The binder, a nanobody, covered a surface formed mostly by β-strands on a bacterial ferrous iron transporter FeoA-like domain-containing protein. There, exposed aliphatic side chains and accessible backbone lay among charged residues. All structures and effects on binding described here came from computation rather than experiment.

Target sequence: MKKSNITAEKQLLLKKLSMANSGDEGRIVSVHGDNRFLSRITSMGLTIGSAINVIQNENKRPILVHARDTMIAINRKECEKILLEVMEK

Starting nanobody: QVQLQESGGGLVQAGGSLRLSCAASGNIGSINIMGWYRQAPGKERELVAGIGVFGSTNYADSVKGRFTISRDNAKNTVYLQMNSLKPEDTAVYYCAVVNYVNTYFGEGADYWGQGTQVTVSS

Co-folded model of the target and the binder:
Amino acid sequence: MKKSNITAEKQLLLKKLSMANSGDEGRIVSVHGDNRFLSRITSMGLTIGSAINVIQNENKRPILVHARDTMIAINRKECEKILLEVMEK
Amino acid sequence: QVQLQESGGGLVQAGGSLRLSCAASGNIGSINIMGWYRQAPGKERELVAGIGVFGSTNYADSVKGRFTISRDNAKNTVYLQMNSLKPEDTAVYYCAVVNYVNTYFGEGADYWGQGTQVTVSS
């Protein structure tokens, strides 16, 4: 059965940043980690409630996000510790 | 352990408005997506609207511009303001909550209410 584009995008979910796709738009709902990680993430303006766009998620590479006019590369292991409220595209 | 209590359904004439509420009790966690599905007789249950704790929303195309979802995080309560109602909006409306990662709001939910009937007459 073919599907049409009649239905609006319905992809609101809770997702780890490590699982995010290119084009995902979301807000950070939790960040967990040691003090150095939390300090680094916070210094880049990535806190609870921050809006981000996922630019690139390719295997074996850091995940690239756009936030506050800045491109940020985040290691995959660290992205496991960041939970998003996401609208997938 | 989670209970969802819907209210606000009823009978209304076309062009009218209704406001649905759903209060969640029990432990739904501080991080969740709440919202509404509906099921008309003989049809599959379909997404109406969802809203995250920071106010990210999605809507079915059929309700965009007419329905507004909102939530009160302190009360764990989600609301659906339904304006410009049409007979096609007649359905049982179910409150739904997702609080598990990788569960899309729109393709199911972790918790469901019992449903409230909305009937829109010509």

Residues were numbered sequentially along each chain, not by an antibody scheme. Each variant was built on and compared with the baseline, the best design up to that point.

The I33V mutation shortened a CDR1 side chain that lay against target Leu12, Leu13 and Leu14. The predicted verdict for binding was little change, and the baseline stayed. Val33 retained only target Leu14, while the pose shifted and other contacts were exchanged, which may have offset the loss.

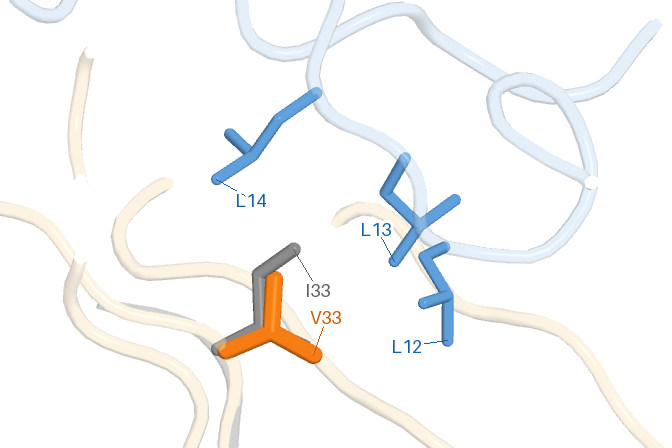
I33V beside target Leu12, Leu13 and Leu14, with the old side chain in gray, the new one in orange and target residues in blue. In every panel, a dashed line is a polar contact in that particular model; a bond that most other predictions lack is treated as absent in the text.

In CDR2, I51V trimmed a residue that only grazed target Leu12. Predicted affinity was essentially flat, and Ile51 was kept. Valine grazed the same residue, and the hydrogen bond from binder Asn58 to the target Lys10 backbone disappeared, suggesting that this bond mattered little.

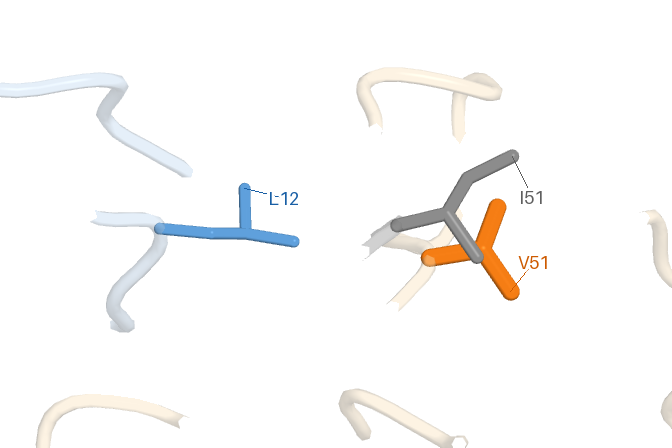
I51V beside target Leu12.

V101F enlarged a CDR3 residue that rested on target Leu83. It left the modelled complex about as stable as before and was not adopted. The pose shifted and Phe101 found no lasting partner, so the added ring apparently contributed little.

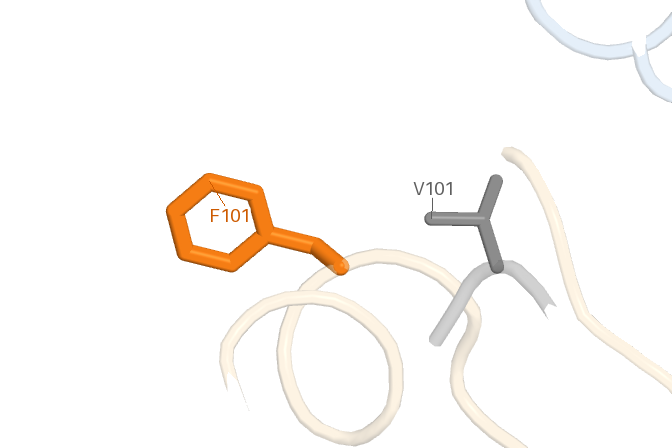
V101F, with the old binder superposed on the new pose and no target residue near enough to draw.

G52E added a charged side chain to CDR2 where glycine lightly touched target Leu12 and Glu85. This pushed predicted binding downward, and Gly52 remained. The variant could not be placed reliably on the target; crowding and repulsion from target Glu85 were plausible causes.

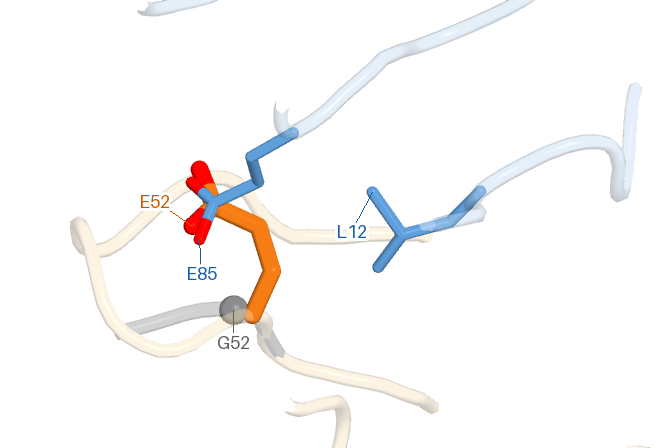
G52E superposed on the earlier pose, with target Leu12 and Glu85.

S56L replaced a CDR2 serine that contacted target Glu85 and hydrogen-bonded to it through both backbone and side chain. The variant was predicted to bind more avidly and became the baseline. Leu56 lay against target Leu12, Glu85, Val86 and Met87, while binder Val53 reached target Val29 and binder Glu107 reached target Ile6. The broader nonpolar contact probably outweighed the lost hydrogen bonds.

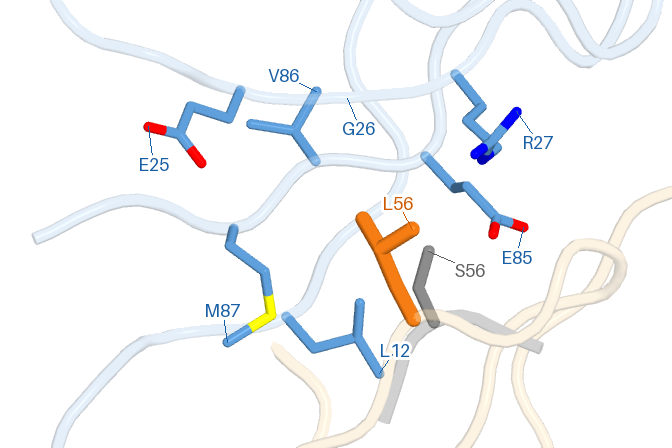
S56L among target Leu12, Glu85, Val86 and Met87.

F54D exchanged a CDR2 ring for a carboxylate. Phe54 had touched target Arg27, Val29, Ile48, Gly49 and Glu85, with a backbone hydrogen bond to the last. The computed verdict was severe impairment, and the mutation was dropped. No dependable pose emerged, perhaps because a charge was costly beside target Val29 and the acidic Glu85.

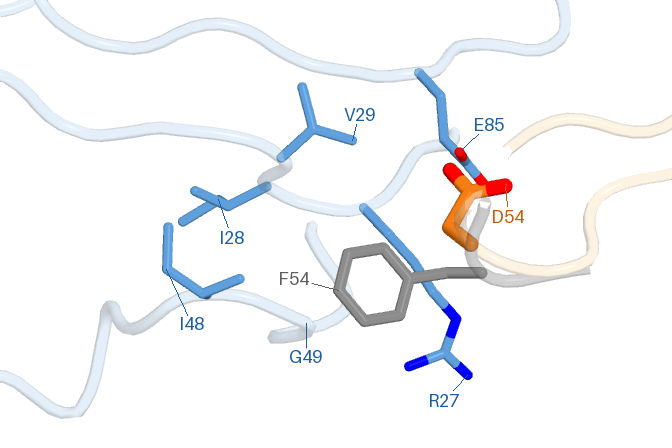
F54D superposed on the earlier pose, with target Arg27, Val29, Ile48 and Glu85.

L56S and E107D came together, altering the leucine that spanned target Leu12, Glu85, Val86 and Met87 and the CDR3 glutamate that touched target Ile6. Predicted affinity fell, and neither was kept. Ser56 regained its hydrogen bonds to target Glu85, and Asp107 formed a salt bridge with target Lys10. These apparently failed to repay the lost nonpolar contacts, consistent with the S56L result, although E107D was not tested alone.

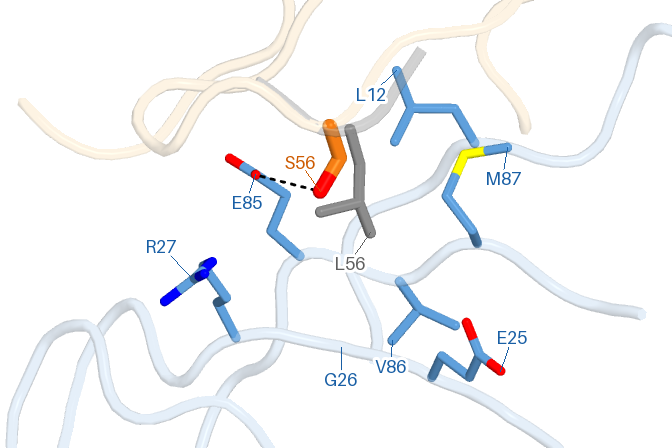
L56S among target Leu12, Glu85, Val86 and Met87.

Y100L changed a CDR3 tyrosine that only brushed target Leu14. It strongly destabilized the modelled complex and was discarded. The variant had no reliable pose. So slight a contact did not explain the result, though an effect on loop shape was possible.

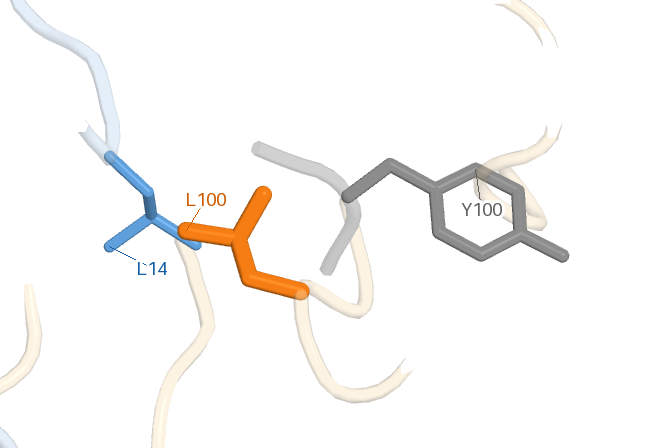
Y100L superposed on the earlier pose, with target Leu14.

F54A removed the CDR2 ring that touched target Arg27, Val29, Ile48, Gly49 and Glu85. This pushed predicted binding upward, and the variant became the baseline. Ala54 still lay against target Arg27, and its backbone hydrogen-bonded to both Arg27 and Glu85. A small, uncharged side chain may have let the loop backbone settle more favorably.

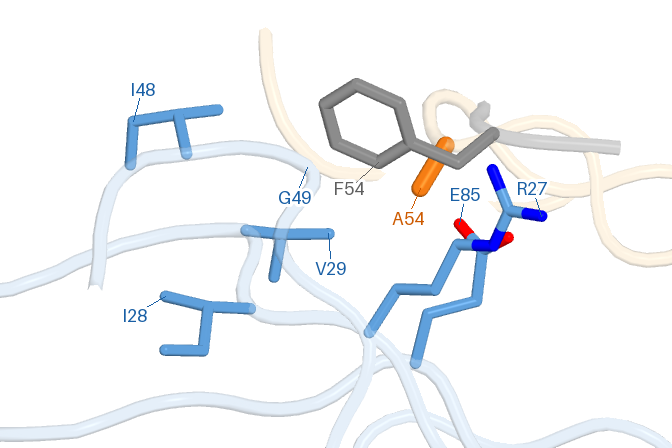
F54A beside target Arg27, Val29, Ile48, Gly49 and Glu85.

Y104R replaced a CDR3 tyrosine that contacted target Gln11, Leu13 and Glu88 and hydrogen-bonded to that glutamate. The variant was expected to bind more avidly and was carried forward. Arg104 preserved the contacts with target Gln11 and Leu13 and formed a salt bridge with Glu88. Arginine probably suited the site by combining a long aliphatic stem with a complementary charge.

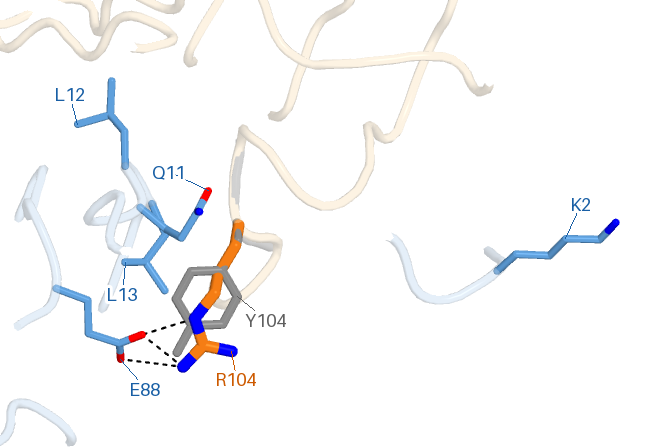
Y104R beside target Gln11, Leu13 and Glu88.

N32D placed a negative charge in CDR1, where asparagine made marginal contact with target Leu14 and Glu85. The predicted verdict was a large impairment, so Asn32 stayed. Asp32 grazed only target Leu14. The contacts scarcely accounted for the effect, but repulsion from target Glu85 could have contributed.

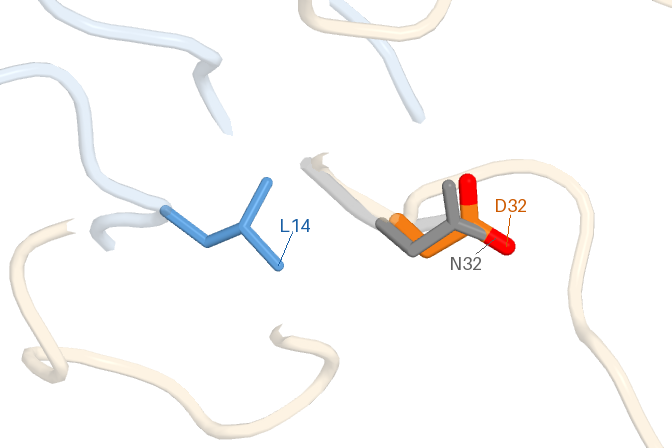
N32D beside target Leu14.

A54S and L56R jointly altered CDR2. In the baseline, Ala54 touched target Arg27 and Glu85, and Leu56 touched target Leu12, Gly26, Arg27, Glu85 and Val86. Computed affinity went down, and the pair was set aside. Ser54 added a hydrogen bond to target Glu85, but binder Gly55 lost its own. Arg56 contacted only target Arg27 and Met87, bringing like charges together. Repulsion and reduced packing were likely causes, although the two mutations were not separated.

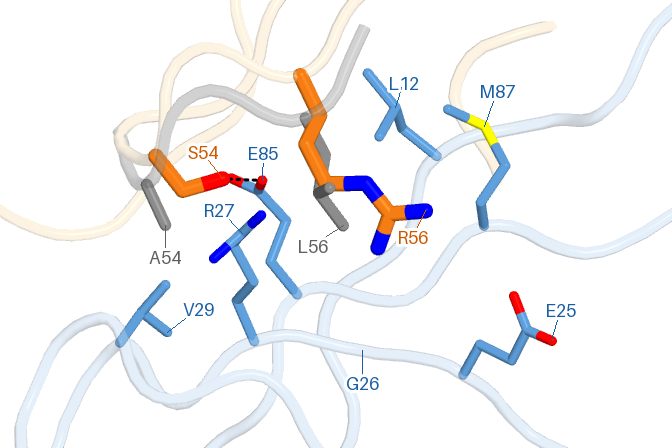
A54S and L56R among target Leu12, Arg27, Glu85 and Met87.

L56I and Y100K changed that same CDR2 leucine, seated between target Leu12, Arg27 and Glu85, and the CDR3 tyrosine at the edge of target Leu14. Together they stabilized the modelled complex, and both entered the baseline. Ile56 kept most of the leucine's contacts, trading target Val86 for Met87, while Lys100 still only brushed target Leu14. Neither could be credited alone, and the contacts did not reveal why lysine was tolerated at binder position 100 when leucine had not been.

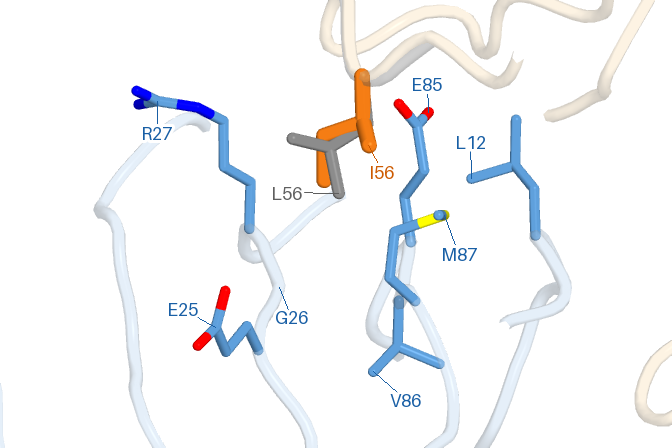
L56I among target Leu12, Gly26, Arg27, Glu85, Val86 and Met87.

A54L enlarged the CDR2 alanine that rested on target Arg27 and Glu85 and bonded to the latter through its backbone. This drove predicted binding downward, and Ala54 was retained. Leu54 touched target Arg27 and Val29, but binder residues 54 and 55 both lost their backbone bonds to target Glu85, and binder Val53 left target Val29. The bulk probably displaced the loop, in keeping with alanine's advantage over phenylalanine.

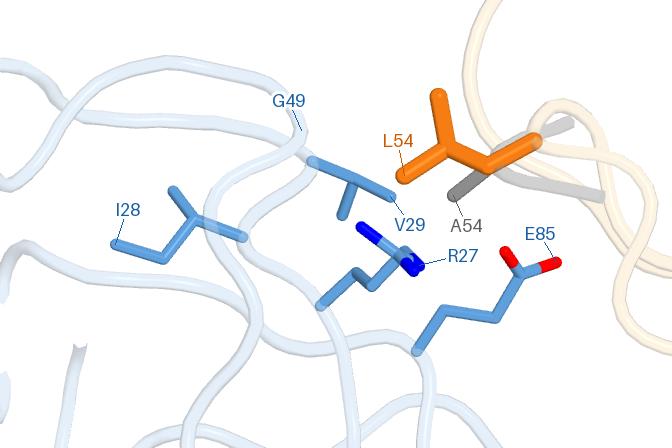
A54L beside target Arg27, Val29 and Glu85.

G52E and N58G were combined in CDR2, where Gly52 skirted target Leu12 and Glu85 and Asn58 lay against target Met87. The variant was predicted to bind far less avidly and was not kept. It could not be positioned with confidence. G52E had been unfavorable alone on an earlier baseline and probably contributed again, while the share of N58G remained unknown.

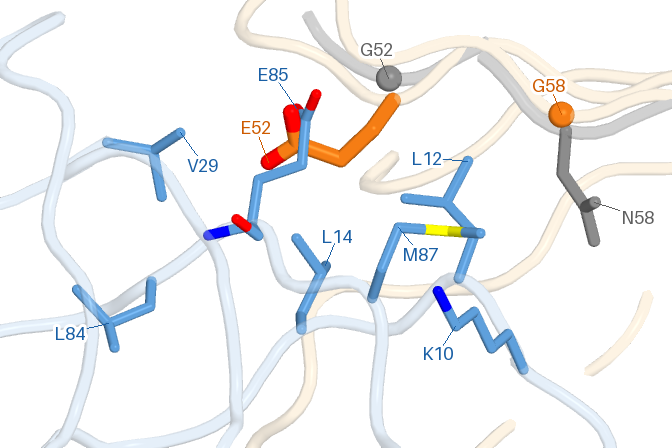
G52E and N58G superposed on the earlier pose, with target Lys10, Leu12, Glu85 and Met87.

E107Q neutralized the CDR3 glutamate, which by then rested on target Gln11. The computed verdict was no appreciable change, and the baseline stood. Gln107 kept the contact and added a hydrogen bond to the same residue, which may have offered little advantage over bonding to water.

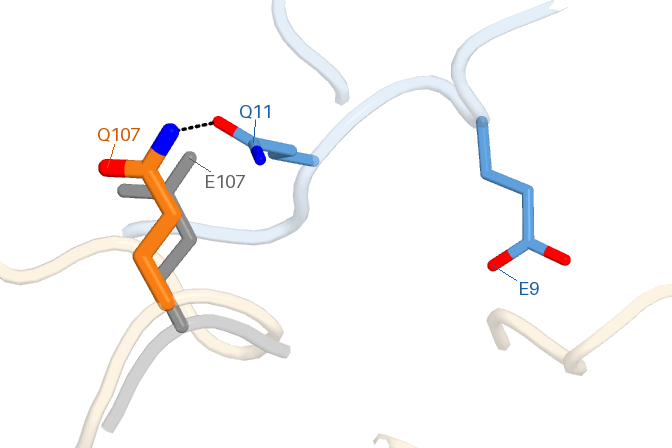
E107Q beside target Glu9 and Gln11.

E107L put a nonpolar side chain in place of the same glutamate next to target Gln11. Predicted affinity stayed about level, and Glu107 was kept. Leu107 also touched target Gln11, while binder Arg104 came near the like-charged target Lys15 and binder Val101 lost target Leu14. The similar ranking of three chemistries suggested a peripheral position.

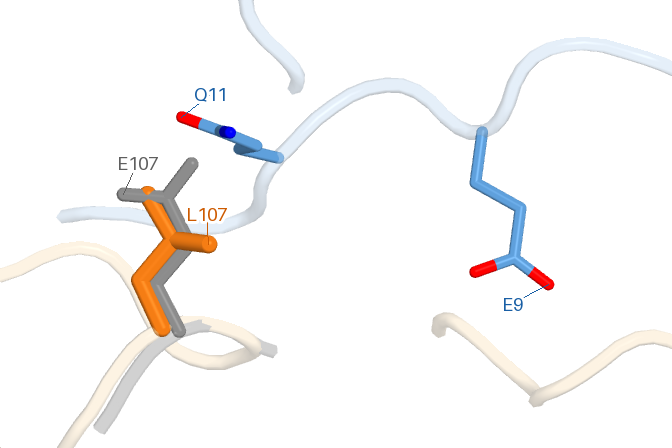
E107L beside target Glu9 and Gln11.

The best design overall was the variant that introduced L56I and Y100K, which differed from the start by F54A, S56I, Y100K and Y104R. It was predicted to bind far better than the starting nanobody, and its interface was modelled with confidence.

Final nanobody: QVQLQESGGGLVQAGGSLRLSCAASGNIGSINIMGWYRQAPGKERELVAGIGVAGITNYADSVKGRFTISRDNAKNTVYLQMNSLKPEDTAVYYCAVVNKVNTRFGEGADYWGQGTQVTVSS

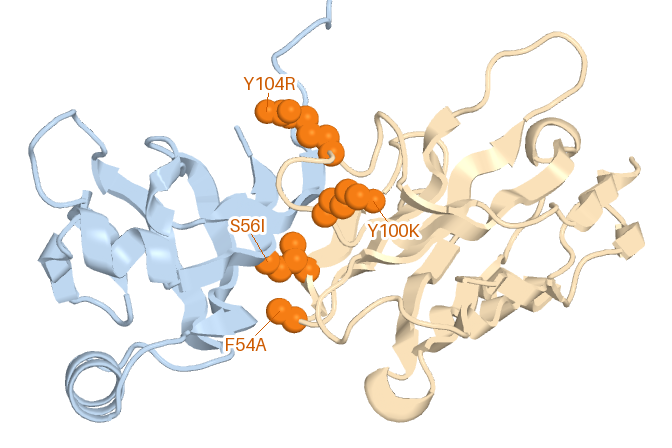
The final complex, with the target in pale blue, the binder in pale orange and side chains that differ from the start as orange spheres.

Taken together, the predictions favored a binder that combined backbone hydrogen bonds with aliphatic packing. In CDR2, the backbone of residues 53 to 56 bonded to target Glu85, with a small alanine preferred at 54 and leucine or isoleucine at 56 to reach target Leu12 and its surroundings. In CDR3, Asn102 and Phe105 paired with the backbone of target Leu14 and Leu12, and arginine was preferred to tyrosine at 104, opposite target Glu88. Binder Ile31 and Ile33 covered the nonpolar patch around target Leu14.

The substitutions tried singly at binder positions 33, 51, 101 and 107 made little predicted difference. The predictions disfavored serine at 56, bulk at 54, leucine at 100, and the pairing of Ser54 with Arg56. Most consistently, they argued against acidic side chains at binder positions 32, 52 and 54, all of which lay near target Glu85.